# Side-chain swaps in a nanobody against a Pontibacillus sigma factor

The starting design was a nanobody set against a largely helical surface of a sigma-70 family RNA polymerase sigma factor from Pontibacillus. All structures and outcomes here were computed, with no measured affinities behind them.

Target: MKKKRSLDDYYEAYAQDVYRYLLFLSKDVETVKDCLQETFFRAYLHVEELSDEKVKPWLFRVARNVWIDYKRKNSRVHPYDGIFDQEDTKALLPIDALLVKERLQTTLTHIEQLSDQQKQAIVLVGIHELSQAEAASVLGISPGHLRIVLFRARKALRQKEREIEDG

Starting nanobody: EVQLVESGGGVVQPGGSLRLSCVASRINFAVYFMAWYRQTPGNQRDWLATIDDDGGTKYADSVKGRFTVSRDNAKNTVYLQMNSLRPEDTALYYCRDKIHMYWGQGTLVTVSS

Co-folded model of the target and the binder:
Amino acid sequence: MKKKRSLDDYYEAYAQDVYRYLLFLSKDVETVKDCLQETFFRAYLHVEELSDEKVKPWLFRVARNVWIDYKRKNSRVHPYDGIFDQEDTKALLPIDALLVKERLQTTLTHIEQLSDQQKQAIVLVGIHELSQAEAASVLGISPGHLRIVLFRARKALRQKEREIEDG
Amino acid sequence: EVQLVESGGGVVQPGGSLRLSCVASRINFAVYFMAWYRQTPGNQRDWLATIDDDGGTKYADSVKGRFTVSRDNAKNTVYLQMNSLRPEDTALYYCRDKIHMYWGQGTLVTVSS
């Protein structure tokens, strides 16, 4: 899972533009930061399958879709009535940009700290969307064993994420 | 909700050709990026080709020169023209909406002598 290119390259090039677009859509800064993280996670996984000149417009379309999916799946206390001080929210603040970037890097780091079997299980099921039976076949283990591997991998990732947020 | 339906798979001899179709419903197809993947049993889905909203294309090295992706926005359809087929091209072929990340159901291509 090693890559030559860093997450920084995509984030530095496009994060401000994507943030401003998401803020235009959402007006809720915390939702925008969550959507920004998801957008760039997809970019990390998929951008090499695109022509270079299309990465930016693709990012905006993905960001819009991430926002729409977020709205659909999450209930929350609504909505600021649309009258909003836009000056402080029109740019991704440096500290917020750093925090979003740190969360992305932490997630990738935690995946790298998993055992090789755990990493492959997460990648096969979570990213490539294989069934557990298919992933077990690829790894040469029983489906029951795969379930244990996935449970432990997910637990480890949740514990690491909680330690960062609480610490 | 988007539905993607692949068709055009079948059995063909090595060196032969097939044309796959992917029909999309319930989207404004003209603004979407579409891609083709394939999967052999027990393996992950491999990316083959992407076509962007203005007809620009990108291909995986394994199929460059043999496969051509195209689109007909009036029919909400993406095509994969596969030429010079080889036994290793035997797989289940999927199209994917690269914006909403939806998958089609797949169409089987078998290349055998």

Numbering runs sequentially along each chain, not by an antibody scheme. The nanobody's CDR1 lay against target Leu50, Lys54, Trp58 and Arg61. In CDR2, three aspartates gathered around target Lys54, while CDR3 reached from target Arg42 and His46 across Trp58 to Asn65. Framework residues Tyr37 and Trp47 met target Glu49. Every swap below was made in the nanobody and compared with the working design, the best up to that point.

## Trial 1: D54S/R96K/I99F

Asp54 in CDR2 formed a salt bridge with target Lys54. In CDR3, Arg96 grazed target His46 and Glu129, and Ile99 rested on target Trp58 and Arg61. The combination was predicted to be neutral and was not kept. Ser54 hydrogen-bonded to Lys54, Lys96 brushed His46 and Phe99 kept isoleucine's partners, so similar contacts may have replaced the old ones, although Met101 lost target His46.

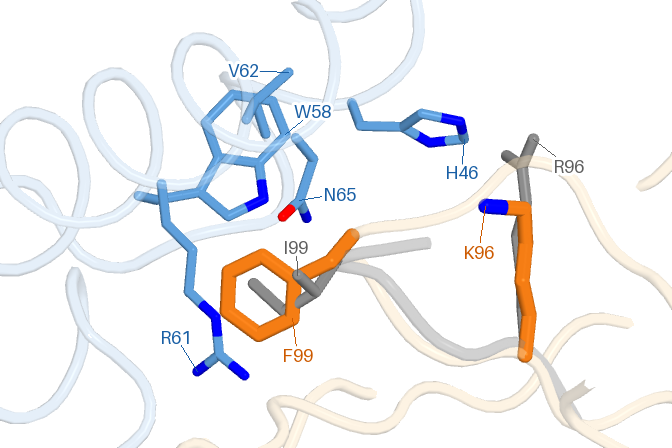
I99F and R96K near target His46, Trp58 and Arg61, with old side chains gray, new ones orange and target residues blue. The close-ups each come from a single predicted structure, whose polar contacts are dashed; the text counts only contacts that most of the models share.

## Trial 2: V31F

Val31 in CDR1 hydrogen-bonded to target Arg61 through its backbone. Computed binding stayed about level, and valine remained. Phe31 preserved that bond and reached the target's Gly140–Ile141–Ser142 loop, but Ile99 lost contact with target Trp58, perhaps cancelling the gain.

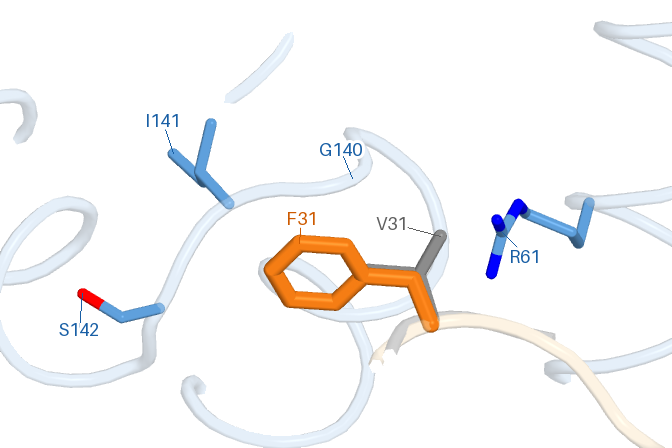
V31F beside target Arg61, Gly140, Ile141 and Ser142.

## Trial 3: H100T

His100 in CDR3 leaned against target Asn65. Predicted binding was stronger with threonine, which entered the working design. Thr100 only skimmed target Arg42 and Asn65, so new contacts did not explain the gain; a smaller side chain may have let the loop settle better.

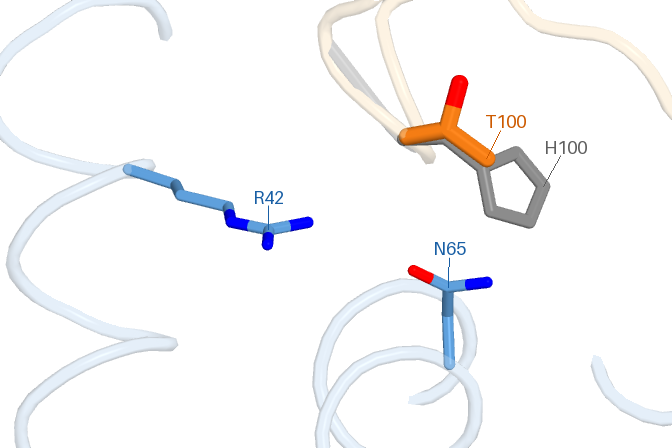
H100T near target Arg42 and Asn65.

## Trial 4: K58R

Lys58 in CDR2 hydrogen-bonded to the backbone of target Glu48 and Leu50 and also lay against Leu50. Computed binding went down sharply, and the swap was dropped. The variant could not be placed reliably. Arginine keeps the charge, but its broad, flat tip may fit those backbone groups less well than lysine's compact amine.

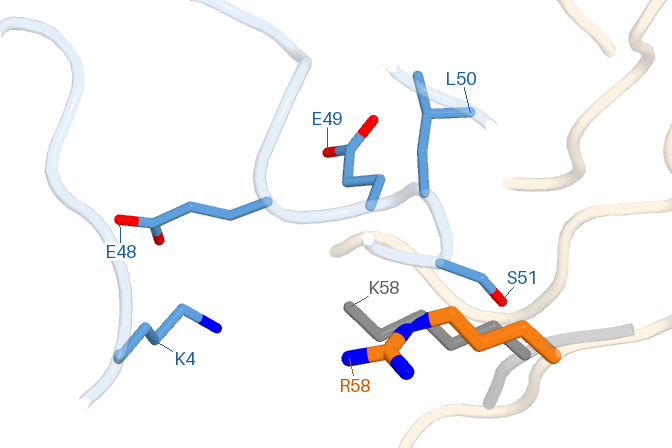
K58R near target Glu48, Glu49, Leu50 and Ser51.

## Trial 5: V31F/K58R

Val31 now had no stable contact, while Lys58 still held the backbone of target Glu48 and Leu50. The pair was predicted to be deleterious and was set aside. Phe31 again reached target Arg61 and the Gly140 loop. Arg58 lay against target Glu49 and Leu50 but kept only the Glu48 hydrogen bond, consistent with a poorer fit than lysine's.

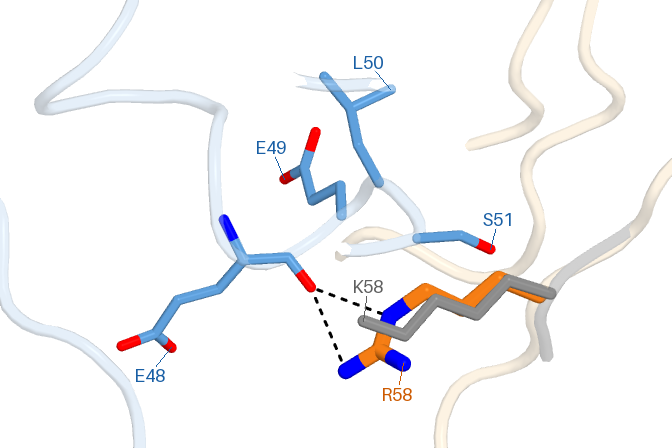
K58R beside target Glu48, Glu49 and Leu50.

## Trial 6: N28S/T100G

Asn28 in CDR1 hydrogen-bonded to the backbone of target Gly140, and Thr100 sat at the fringe of target Arg42 and Asn65. Predicted binding hardly moved, so the working design stood. Ser28 had no lasting contact and Gly100 remained marginal, suggesting that neither original side chain contributed much.

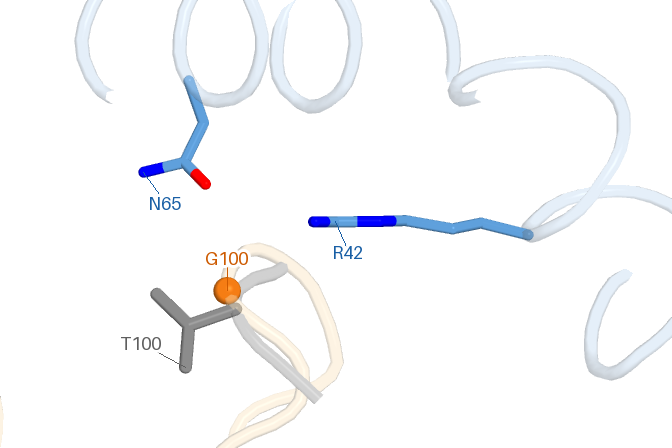
T100G near target Arg42 and Asn65.

## Trial 7: I99L

Ile99 nestled among target Trp58, Arg61, Val62 and Asn65, with a backbone hydrogen bond to target Arg42. Leucine was expected to hurt badly and was rejected. No trustworthy pose emerged. Since the two residues are equally large and similarly hydrophobic, shape was the likely problem.

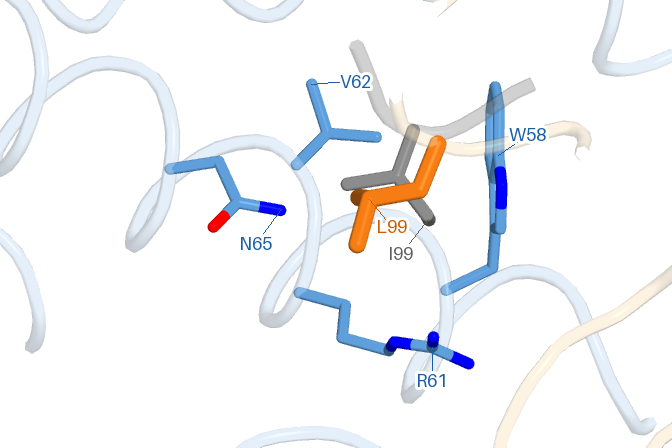
I99L among target Trp58, Arg61, Val62 and Asn65.

## Trial 8: V31F/F33Y/K98L

Val31 lacked a steady partner, and Phe33 in CDR1 covered target Leu50 and Trp58. Lys98 in CDR3 made a salt bridge to target Glu49, a hydrogen bond to His46, contact with Leu50 and a backbone hydrogen bond to Trp58. Computed binding went up, and all three swaps were carried forward.

Phe31 engaged target Arg61 and the Gly140 loop, and Tyr33 added target Lys54. Leu98 kept only the backbone bond, while Ile99 lost Trp58. Extra packing may have outweighed the lost polar contacts, which come at the cost of shedding water, but no single swap could be credited.

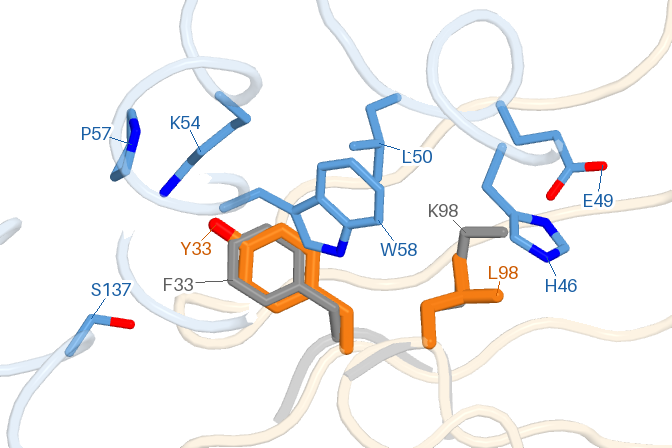
K98L and F33Y near target His46, Glu49, Leu50, Lys54 and Trp58.

## Trial 9: Y32R/I99L

Tyr32 in CDR1 grazed target Arg61. Ile99 contacted target Arg61 and Asn65 and bonded to Arg42 through its backbone. Predicted binding was weaker, and neither swap stayed. Arg32 brought positive charge close to Arg61, and Leu99 added target Val62 but lost the Arg42 bond. Either change could have contributed.

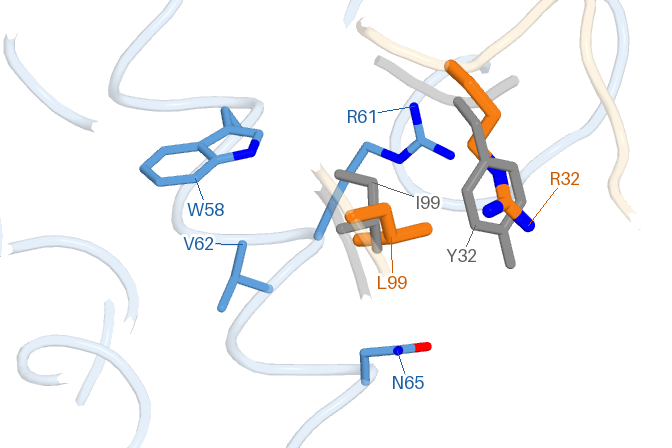
I99L and Y32R near target Trp58, Arg61, Val62 and Asn65.

## Trial 10: Y33F/M101S

Tyr33 lay over target Leu50, Lys54 and Trp58, and Met101 in CDR3 over target Arg42 and His46. The pair was predicted to be beneficial and joined the working design. Phe33 kept the same partners, suggesting the hydroxyl was unnecessary, and Ser101 hydrogen-bonded to His46. Ile99 gained target Trp58 and Val62, and Asp53 gained packing against target Ser137. The interface may have seated more closely, though the swaps were not tested separately.

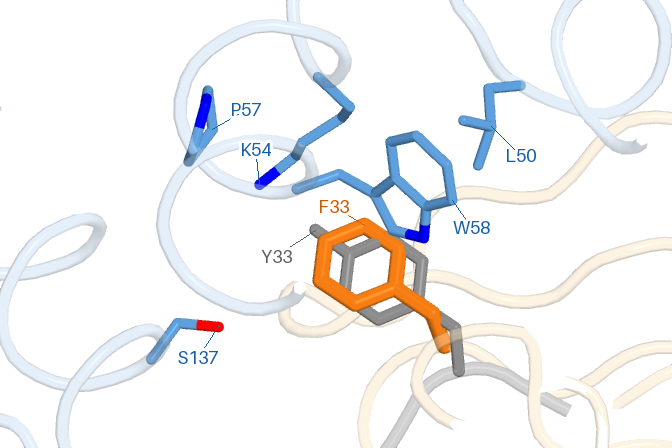
Y33F beside target Leu50, Lys54 and Trp58.

## Trial 11: D54P

Asp54 sat against target Lys54 and paired with its charge. Proline was expected to hurt and was not adopted. It scarcely reached Lys54, and although Asp52 gained a salt bridge there, Asp53 lost its own along with its contacts to target Ser137. Unlike the serine tried earlier, proline offers no polar side chain, and it probably distorted the loop.

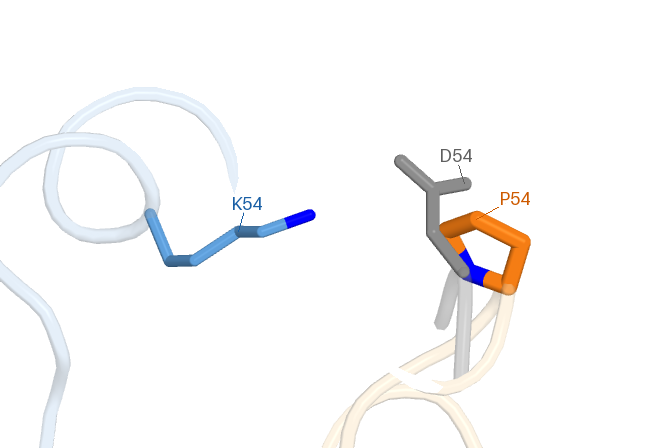
D54P beside target Lys54.

## Trial 12: Y32S

Tyr32 by now pressed against target Arg61 and Ser137. Computed binding went up with serine, which was kept. Ser32 only brushed Arg61, and Asp53 lost its packing against Ser137. The contacts did not account for the gain, though removing a bulky ring may have eased crowding.

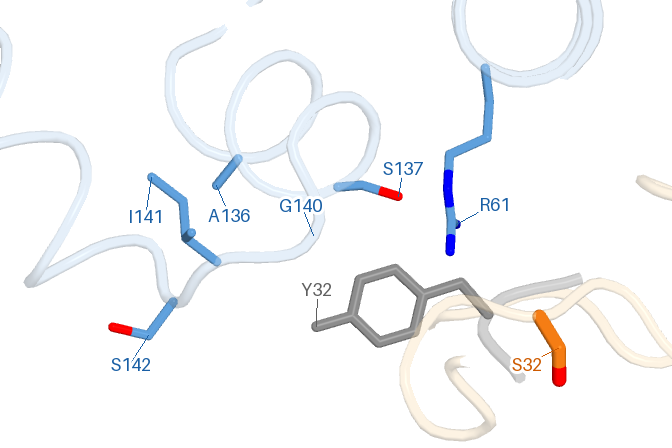
Y32S near target Arg61, Ala136 and Ser137.

## Trial 13: T100I

Thr100 still made only glancing contact with target Arg42 and Asn65. Predicted binding was weaker with isoleucine, so threonine stayed. The contacts were unchanged and offered no explanation; a larger, greasy side chain may simply suit this polar edge poorly.

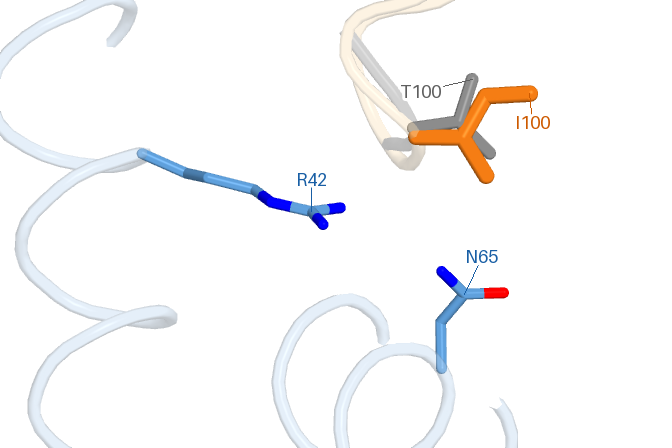
T100I near target Arg42 and Asn65.

## Trial 14: F31E/F33E/I99H

Phe31 lay against target Ser137, Gly140 and Ile141, with its backbone bonded to Arg61. Phe33 covered target Leu50, Lys54 and Trp58, and Ile99 occupied its site between target Trp58 and Asn65. The set was predicted to be strongly deleterious and was discarded. It gave no dependable pose, plausibly because three hydrophobic contacts became charged or polar at once.

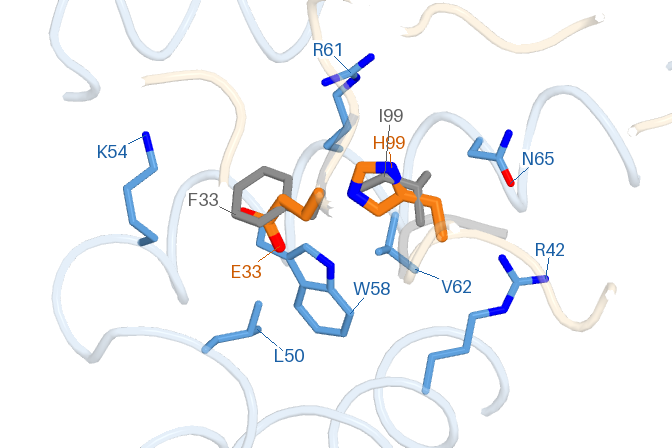
I99H and F33E near target Leu50, Lys54, Trp58, Arg61 and Val62.

## Trial 15: L98P

Leu98 rested against target His46 and made a backbone hydrogen bond to target Trp58. Computed binding went down steeply, and leucine was retained. The model could not settle on a pose. Lysine and leucine had both supported that bond, and proline's ring may have forced the backbone out of position.

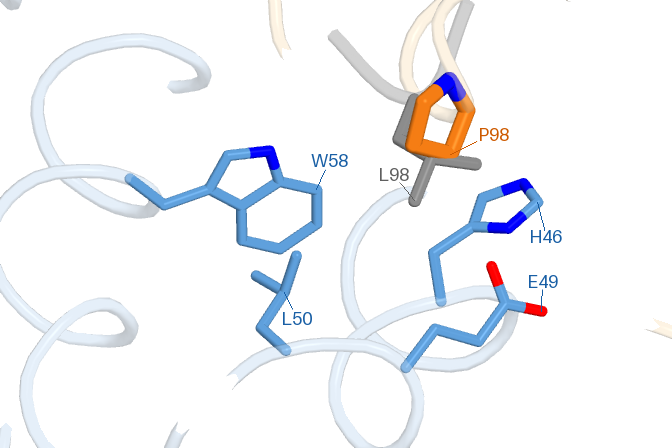
L98P near target His46, Glu49, Leu50 and Trp58.

## Trial 16: F31N/S32A/T100H

Phe31 bridged target Arg61 and the Ser137–Ile141 region, while Ser32 brushed Arg61 and Thr100 skirted target Arg42 and Asn65. Predicted binding was much weaker, and the swaps were left out. Asn31 kept only the backbone bond to Arg61, and Ala32 had no stable partner. His100 hydrogen-bonded to Asn65, but Ile99 lost its bond to Arg42. Lost aromatic packing and renewed bulk at position 100 were both plausible causes.

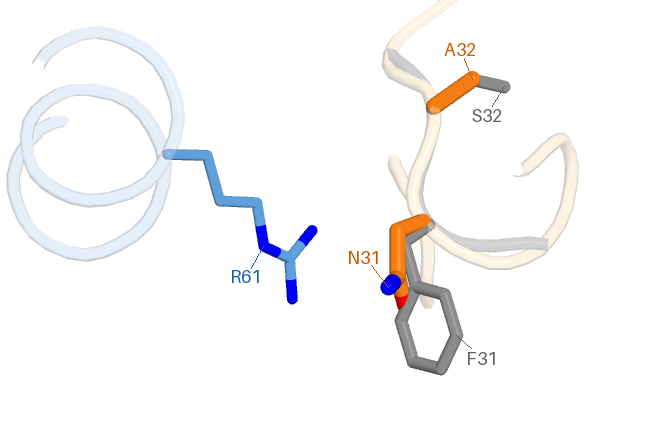
F31N and S32A beside target Arg61.

## The final design and what the target wants

The best design came from trial 12 and carried V31F/Y32S/K98L/H100T/M101S. Its interface was modelled with confidence, and its predicted binding was far stronger than the starting design's.

Final nanobody: EVQLVESGGGVVQPGGSLRLSCVASRINFAFSFMAWYRQTPGNQRDWLATIDDDGGTKYADSVKGRFTVSRDNAKNTVYLQMNSLRPEDTALYYCRDLITSYWGQGTLVTVSS

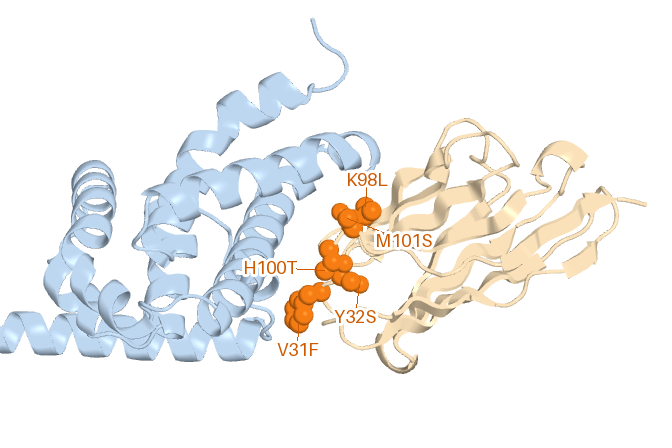
The whole final complex, with the target pale blue, the nanobody pale orange and side chains that differ from the start as orange spheres.

The predictions favored a hydrophobic center around target Trp58, supplied by the nanobody's Phe33 and Ile99, with Leu98 adding a backbone hydrogen bond. Phe31 extended the interface toward the target's Gly140 loop, although it was neutral when tried alone. Around that center, they favored lysine at nanobody position 58 for the backbone of target Glu48 and Leu50, and acidic or hydrogen-bonding side chains in CDR2 for target Lys54. The nanobody's Tyr37, Trp47 and Thr50 held target Glu49 but were never varied.

At the edges, small polar residues fared well: serine at nanobody position 32, threonine at 100 and, as part of a pair, serine at 101. The predictions argued against proline at 54 or 98, arginine at 58, leucine at 99 and bulk at 100. On evidence from combined swaps only, they also discouraged positive charge beside target Arg61 and polar replacements in the hydrophobic center.